# Variants of a minibinder against the protein-export protein SecB

The starting design was a 63-residue minibinder that laid two helices and a loop against a mostly helical surface of the bacterial protein-export protein SecB.

Target sequence: MADDNNSNGATNPTLSILAQYTKDLSFENPGAPRSLQARDKAPTININVNVNANPLSDTDFDVVLSLNAEAKDGDKTVFHTELVYGGVFRVAGFPQEHMLPVLFIECPRMLFPFARQIIADVTRNGGFPPLMIDPIDFTQMFAQRVAEEQARAKVQAVPN

Starting design: SELILKGIAKEIKYKIDQGIDLQGIRWGQNALYTILNVPPISEDLKEFARSLLKELDELEANQ

A model of the two together, with the target as the first chain:
Amino acid sequence: MADDNNSNGATNPTLSILAQYTKDLSFENPGAPRSLQARDKAPTININVNVNANPLSDTDFDVVLSLNAEAKDGDKTVFHTELVYGGVFRVAGFPQEHMLPVLFIECPRMLFPFARQIIADVTRNGGFPPLMIDPIDFTQMFAQRVAEEQARAKVQAVPN
Amino acid sequence: SELILKGIAKEIKYKIDQGIDLQGIRWGQNALYTILNVPPISEDLKEFARSLLKELDELEANQ
Repeated sequence: MADDNNSNGATNPTLSILAQYTKDLSFENPGAPRSLQARDKAPTININVNVNANPLSDTDFDVVLSLNAEAKDGDKTVFHTELVYGGVFRVAGFPQEHMLPVLFIECPRMLFPFARQIIADVTRNGGFPPLMIDPIDFTQMFAQRVAEEQARAKVQAVPN
Repeated sequence: SELILKGIAKEIKYKIDQGIDLQGIRWGQNALYTILNVPPISEDLKEFARSLLKELDELEANQ
């Protein structure tokens, strides 16, 4: 029975992870072994985060969390690591206005603990203390992305 | 894209109604400040976002 328009708010939105996978993982330690020596100051850590979602079907989406972490001592790279970590999500029963927030907020939030551990493991195996990335505010990150896209569209409508 | 920003606000409301923890309160506040401070948005969305901030501030004060 496909009568769902008058279910009286008995919504059963579901979000299922069908698969998780590492799409790409790299670690570079160009100054090894000397880079492993004790330092007077901890290196500066710069982290870049990105989320993309691609439909696979009407209900299934490939959501990819990209993490880039670079440790620098002044201008010298101490290590650089990149992780592209994905999941296949089945998204059902959500109202239309919730679809993008689910894909860009909830899905990467579910992937992040795994991605965090992979980064910690690869930096530890690289000879450094494990890099434990702090929890990411995906809600604000997505809100900011949408707001910036809206502002850019307004600027591009103005002739040079 | 105002529709998308409204969707984000509605998800925050959903989390409040489901029982939101302190981290969720802080993340919701950050997102709502972003919504209010960046693009021109309708007065309806502004009022909705402000009401959610008030709810979150009250929830935080009761922690």

On the binder's first helix, Ile4, Leu5 and Ile8 covered a nonpolar patch formed by SecB Leu100, Phe142, Ala143 and Val146. The second helix ran past SecB Asp137, Thr139 and Gln140, and the following loop reached SecB Ala147 and Gln150. All structures and changes in binding were computed, and none was checked by measurement.

## Glutamate 11 to tyrosine

Binder Glu11, in the first helix, lay against SecB Pro101 and the like-charged Glu106. Mutation to tyrosine gave a large predicted gain in affinity, and this design became the running best. The tyrosine kept both contacts, reached SecB His98 and hydrogen-bonded to Glu106, while binder Tyr14 also met His98. Exchanging charge repulsion for a hydrogen bond and broader packing probably explained the gain.

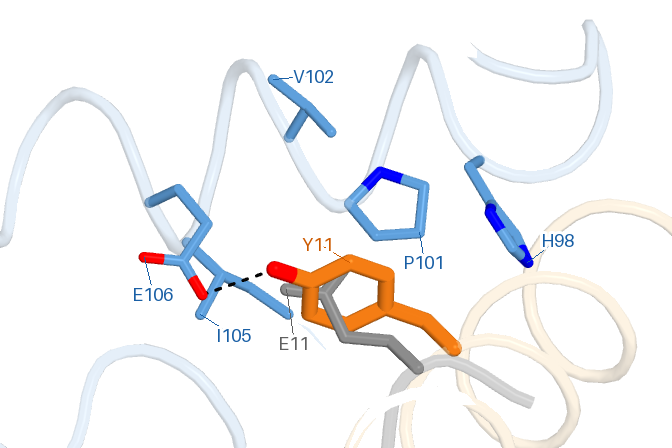
Glutamate 11 (gray) to tyrosine (orange), with SecB His98, Pro101 and Glu106 in blue. In every panel, a dashed line is a polar contact in that particular model; only those that persist from model to model count as bonds in the text.

## Tryptophan 27 to glycine

Glycine replaced binder Trp27, which extended from the second helix onto SecB Arg109, Ile136 and Asp137. Predicted affinity rose sharply, and the mutation was carried forward. Gly27 only grazed the target, so new contacts did not explain the result; the bulky indole may have fitted poorly beside this largely charged surface.

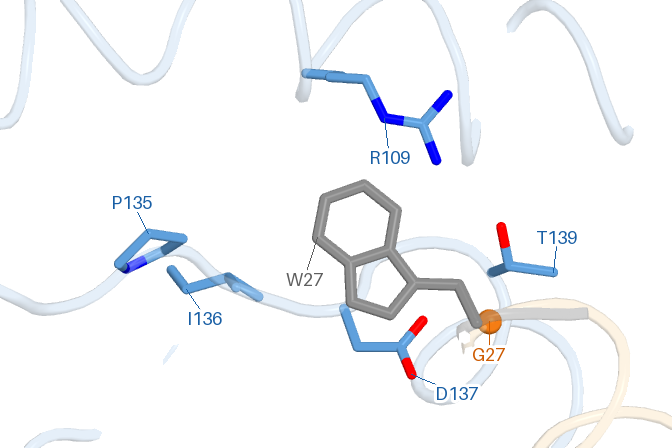
Tryptophan 27 to glycine, beside SecB Arg109, Ile136 and Asp137.

## Tyrosine 14 to histidine

Binder Tyr14, in the first helix, rested on SecB His98. Histidine here was expected to reduce affinity greatly and was not kept. It still touched His98, but binder Tyr11 traded that residue for SecB Ile105, suggesting that Tyr14 helped position the neighboring ring.

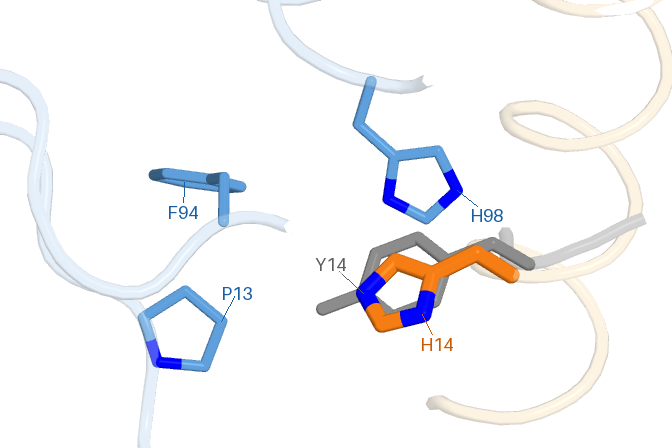
Tyrosine 14 to histidine, near SecB Pro13, Phe94 and His98.

## Isoleucine 8 to valine

Binder Ile8, which contacted SecB Phe142, Ala143 and Val146, was shortened to valine. A large predicted loss left the running best unchanged. Valine reached only Phe142, so the missing methyl group was probably needed to fill this hydrophobic patch.

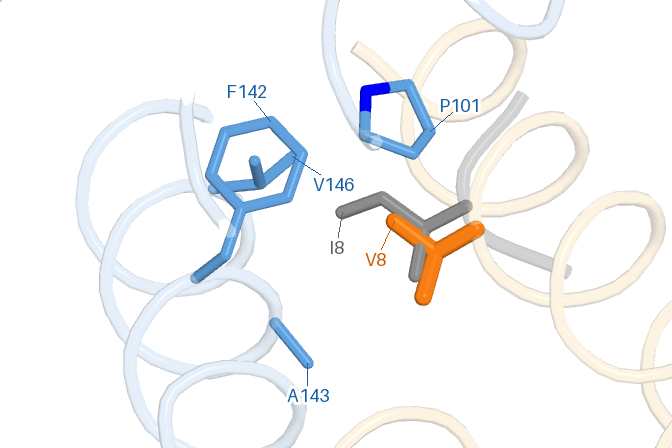
Isoleucine 8 to valine, with SecB Phe142, Ala143 and Val146.

## Arginine 26 to lysine

In the second helix, binder Arg26 made only glancing contact with SecB Asp137. Lysine left predicted affinity about the same and was not adopted. It was equally peripheral, consistent with a position that contributed little with either positive side chain.

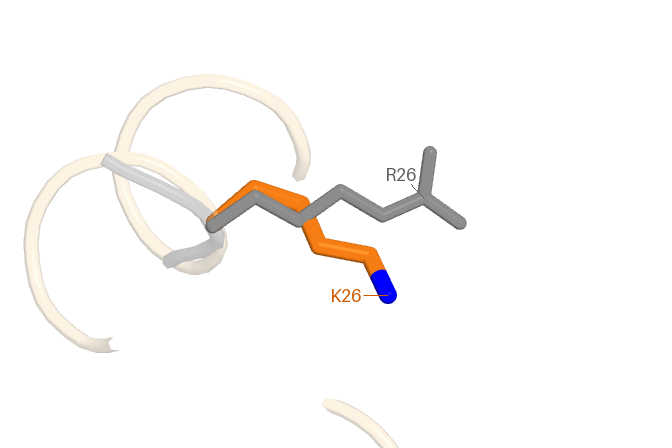
Arginine 26 to lysine, with no SecB residue near enough to be drawn.

## Lysine 10 to serine

Binder Lys10, in the first helix, formed a salt bridge with SecB Glu97. Serine was expected to enhance affinity, and this design became the running best. Its hydroxyl hydrogen-bonded to both Glu97 and His98 of SecB. A short polar group may have suited this spot because it gives up less freedom on binding than a long, flexible lysine.

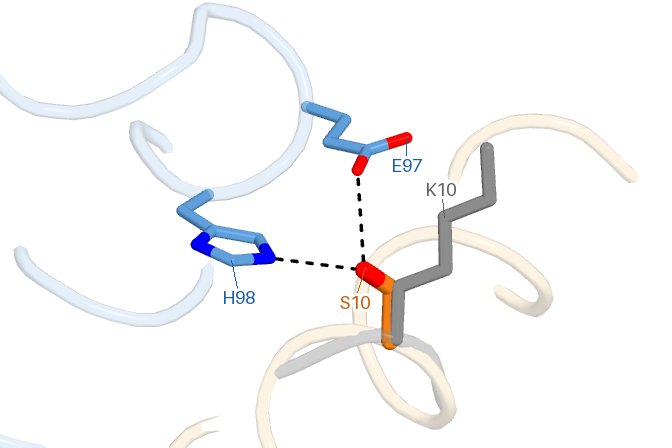
Lysine 10 to serine, beside SecB Glu97 and His98.

## Serine 1 to tyrosine

At the binder's N-terminus, Ser1 made a backbone hydrogen bond to SecB Gln150. With tyrosine, predicted affinity fell, so serine stayed. The ring lay across SecB Val146, Glu149, Gln150 and Ala153, but the hydrogen bond disappeared and binder Leu5 and Ile8 lost some packing. The added surface apparently came at the expense of more useful contacts.

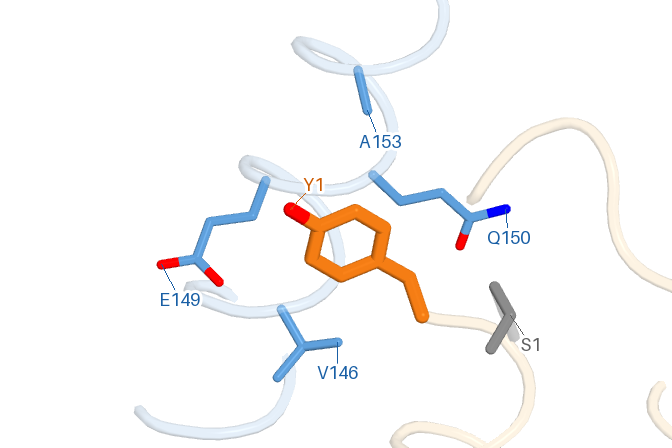
Serine 1 to tyrosine, with SecB Val146, Glu149, Gln150 and Ala153.

## Tyrosine 11 to lysine

In the running best, binder Tyr11 touched SecB His98, Pro101 and Val102 and hydrogen-bonded to Glu106. Lysine brought a large predicted loss and was discarded. This design could not be placed reliably on the target, so its contacts were unknown. Possibly a charge complementary to Glu106 could not substitute for the ring's packing.

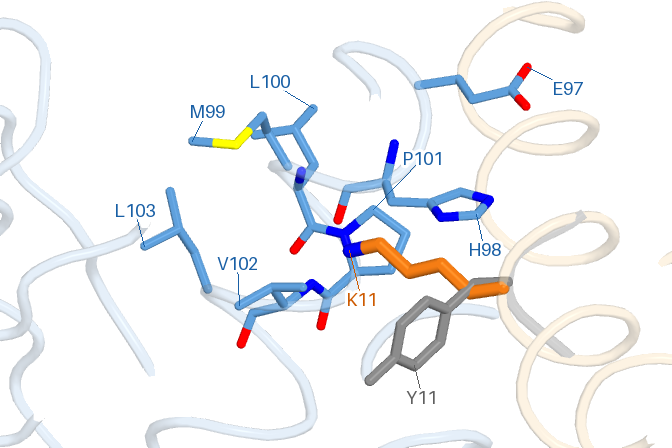
Tyrosine 11 to lysine, overlaid on the earlier design's pose near SecB His98, Pro101 and Val102.

## Tyrosine 14 to valine

Valine replaced the binder ring at position 14, which had leaned on SecB His98. The mutation was expected to reduce affinity, and Tyr14 was retained. Valine scarcely reached His98, and binder Tyr11 exchanged SecB His98 and Val102 for Ile105. The shorter side chain probably weakened packing at both binder positions.

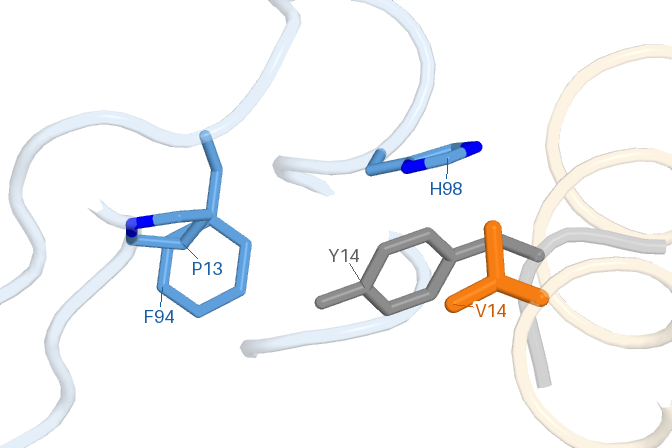
Tyrosine 14 to valine, near SecB Pro13, Phe94 and His98.

## Glycine 27 to serine

Binder Gly27 skimmed SecB Asp137, Thr139 and Gln140. Predicted affinity was essentially unchanged with serine, and glycine remained. Ser27 added a hydrogen bond to Asp137, whose benefit may have been offset by the cost of removing water from both polar groups.

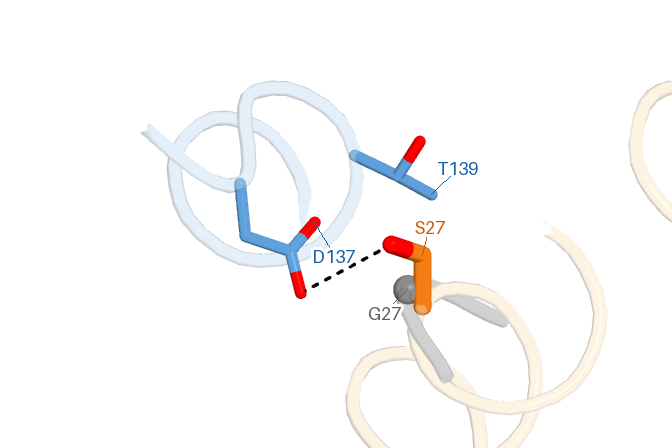
Glycine 27 to serine, beside SecB Asp137 and Thr139.

## Lysine 15 to alanine

From the first helix, binder Lys15 formed a salt bridge with SecB Glu106. Truncating it to alanine made predicted affinity fall steeply, and the running best stood. Alanine had no persistent contact with the target, which pointed to the lost charge pair as the likely cause.

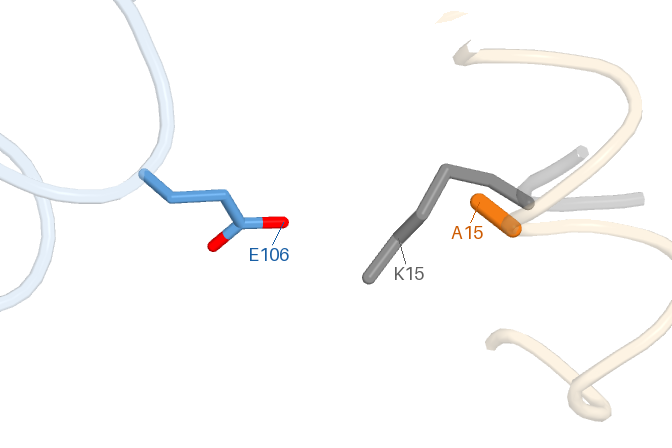
Lysine 15 to alanine, with SecB Glu106.

## Asparagine 30 to isoleucine

Binder Asn30, in the second helix, hydrogen-bonded to SecB Asp137 and lay against Gln140. Isoleucine produced a large predicted loss and was dropped. It still touched Gln140 but could not bond to Asp137, and binder Ala31 and Thr34 lost their hydrogen bonds to Gln140. The amide appeared to support a small polar network.

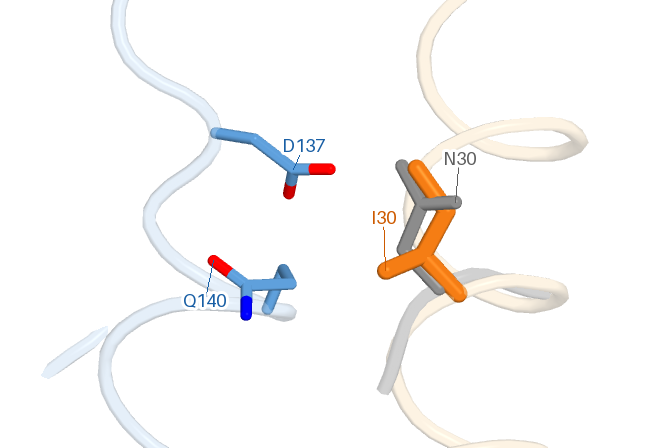
Asparagine 30 to isoleucine, beside SecB Asp137 and Gln140.

## Alanine 31 to serine

Binder Ala31, also in the second helix, sat against SecB Thr139 and made a backbone hydrogen bond to Gln140. Serine lowered predicted affinity and was not kept. It preserved that bond and added others to the backbone of both target residues. These did not explain the loss, though a hydroxyl may have been costlier to bury than a methyl group.

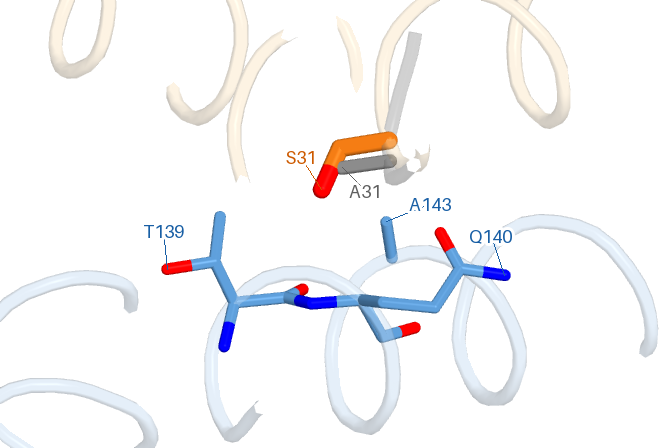
Alanine 31 to serine, with SecB Thr139, Gln140 and Ala143.

## Alanine 31 to leucine

Leucine enlarged the nonpolar side chain of binder Ala31, next to SecB Thr139 and Gln140. The predicted loss was large, and alanine stayed. Leucine contacted SecB Thr139, Phe142 and Ala143, but the binder shifted, and its Ile4 and Leu5 lost packing on the hydrophobic patch. There was probably too little room for leucine in the original pose.

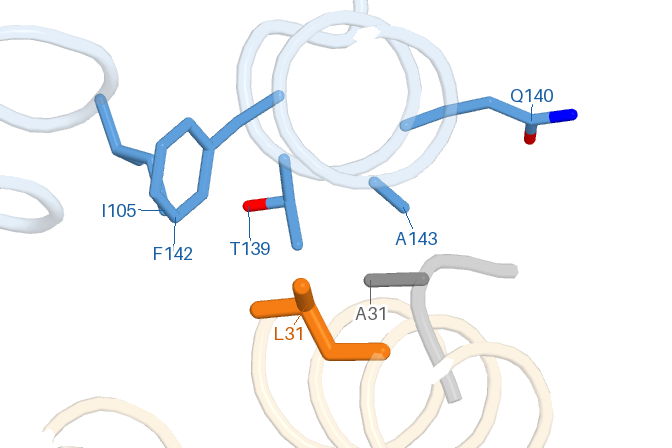
Alanine 31 to leucine, among SecB Thr139, Phe142 and Ala143.

## Isoleucine 12 to asparagine

Binder Ile12, in the first helix, only brushed SecB Thr139 in the running best. Asparagine was expected to reduce affinity greatly and was set aside. Its own contact was just as marginal, but binder Leu5, Ala31 and Thr34 lost interactions with SecB. Isoleucine may have acted indirectly, holding the binder's helices in position through hydrophobic packing.

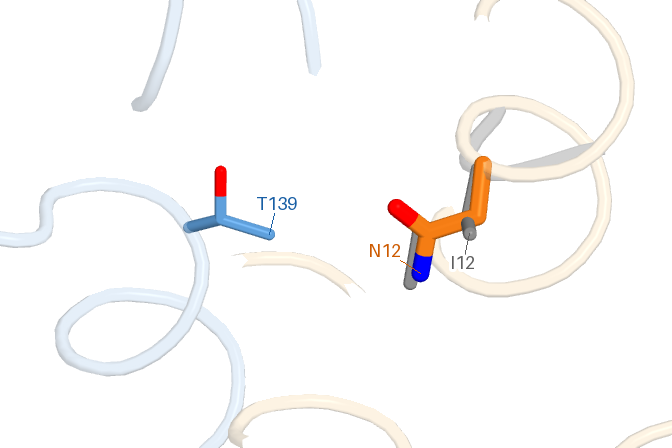
Isoleucine 12 to asparagine, near SecB Thr139.

## Leucine 5 to lysine

Binder Leu5 lay along SecB Val146, Ala147 and Gln150. Predicted affinity fell with lysine, so leucine was retained. Lysine hydrogen-bonded to Gln150 but gave up the nonpolar contacts, and binder Pro39 lost its hold on Ala147 and Gln150. The new bond seemed insufficient to repay that packing.

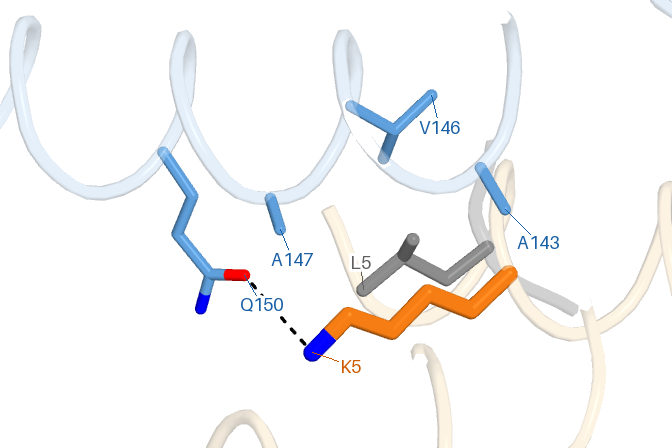
Leucine 5 to lysine, with SecB Val146, Ala147 and Gln150.

## Tyrosine 14 to isoleucine

Isoleucine took the place of binder Tyr14 against SecB His98. The result was a predicted loss, and the running best was unchanged. Isoleucine maintained the contact, yet binder Tyr11 gained SecB Ile105 while losing packing against His98, Val102 and Glu106. Every replacement at position 14 thus separated Tyr11 from His98, suggesting that the tyrosines worked together, although this did not explain why histidine fared worst.

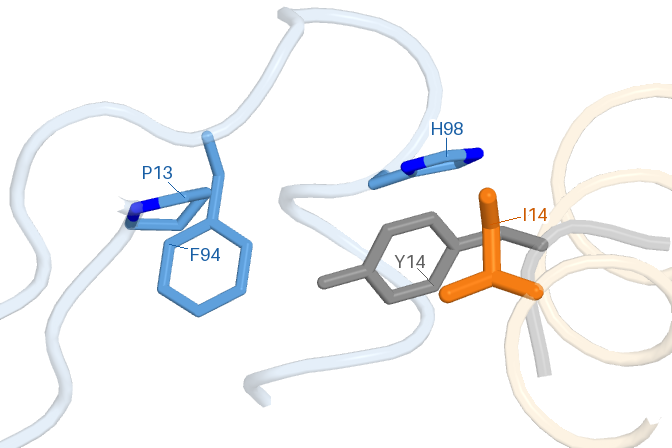
Tyrosine 14 to isoleucine, near SecB Pro13, Phe94 and His98.

## Valine 38 to isoleucine

Binder Val38, in the loop after the second helix, touched SecB Ala147. Isoleucine made no appreciable difference to predicted affinity and was not carried forward. It also reached SecB Glu148, but extra nonpolar contact with a charged residue probably offered little.

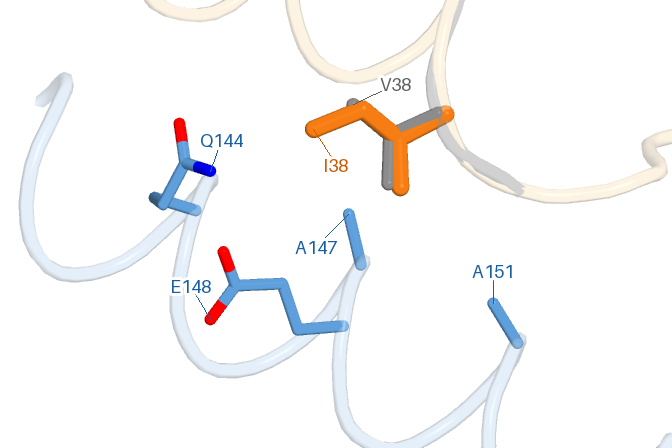
Valine 38 to isoleucine, beside SecB Ala147 and Glu148.

## Alanine 31 to glutamate

Glutamate was placed where binder Ala31 met SecB Thr139 and Gln140. Predicted affinity fell sharply, and the mutation was rejected. No dependable pose emerged, so the cause remained uncertain. A long acidic side chain may have been both crowded and repelled by nearby SecB Asp137.

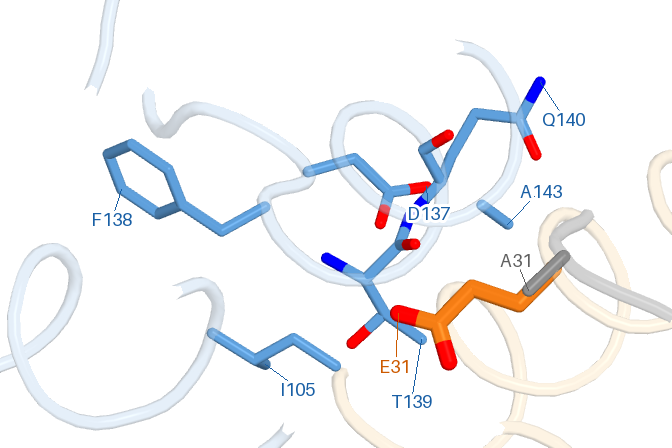
Alanine 31 to glutamate, overlaid on the earlier design's pose near SecB Asp137, Thr139 and Gln140.

## The final design and what the predictions favored

The best design overall combined glutamate 11 to tyrosine, tryptophan 27 to glycine and lysine 10 to serine. Its predicted affinity was far above that of the start, and its interface was modelled with confidence.

Final design: SELILKGIASYIKYKIDQGIDLQGIRGGQNALYTILNVPPISEDLKEFARSLLKELDELEANQ

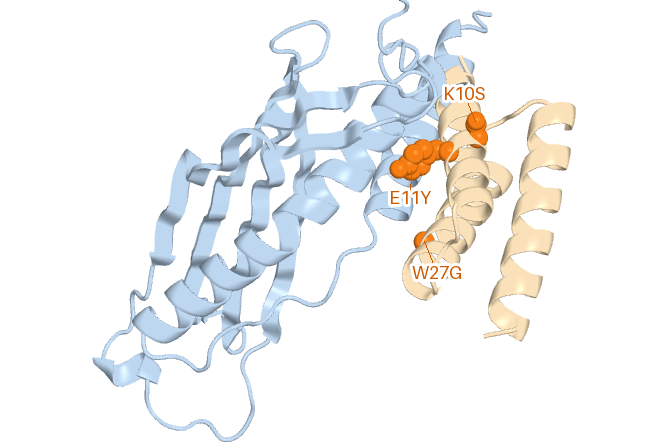
The final complex, with SecB pale blue, the binder pale orange and the side chains that differ from the start as orange spheres.

On the binder's first helix, the predictions favored full-sized hydrophobic side chains, Leu5 and Ile8, against the SecB patch around Phe142 and Val146, with Ile12 as a likely support. Further along, they favored binder Tyr11 and Tyr14 around SecB His98, a short polar Ser10 beside SecB Glu97, and a positive Lys15 opposite SecB Glu106.

On the second helix, they favored glycine or serine at position 27, a hydrogen-bonding asparagine at 30 facing SecB Asp137, and alanine at 31, where every larger residue tried fared worse. Binder positions 26 and 38 tolerated conservative mutations.

The predictions disfavored either charge at binder position 11, replacement of tyrosine at 14, bulk at 1, 27 or 31, and polar side chains at 5 or 12. Added contacts were not favored when they disturbed the existing hydrophobic packing.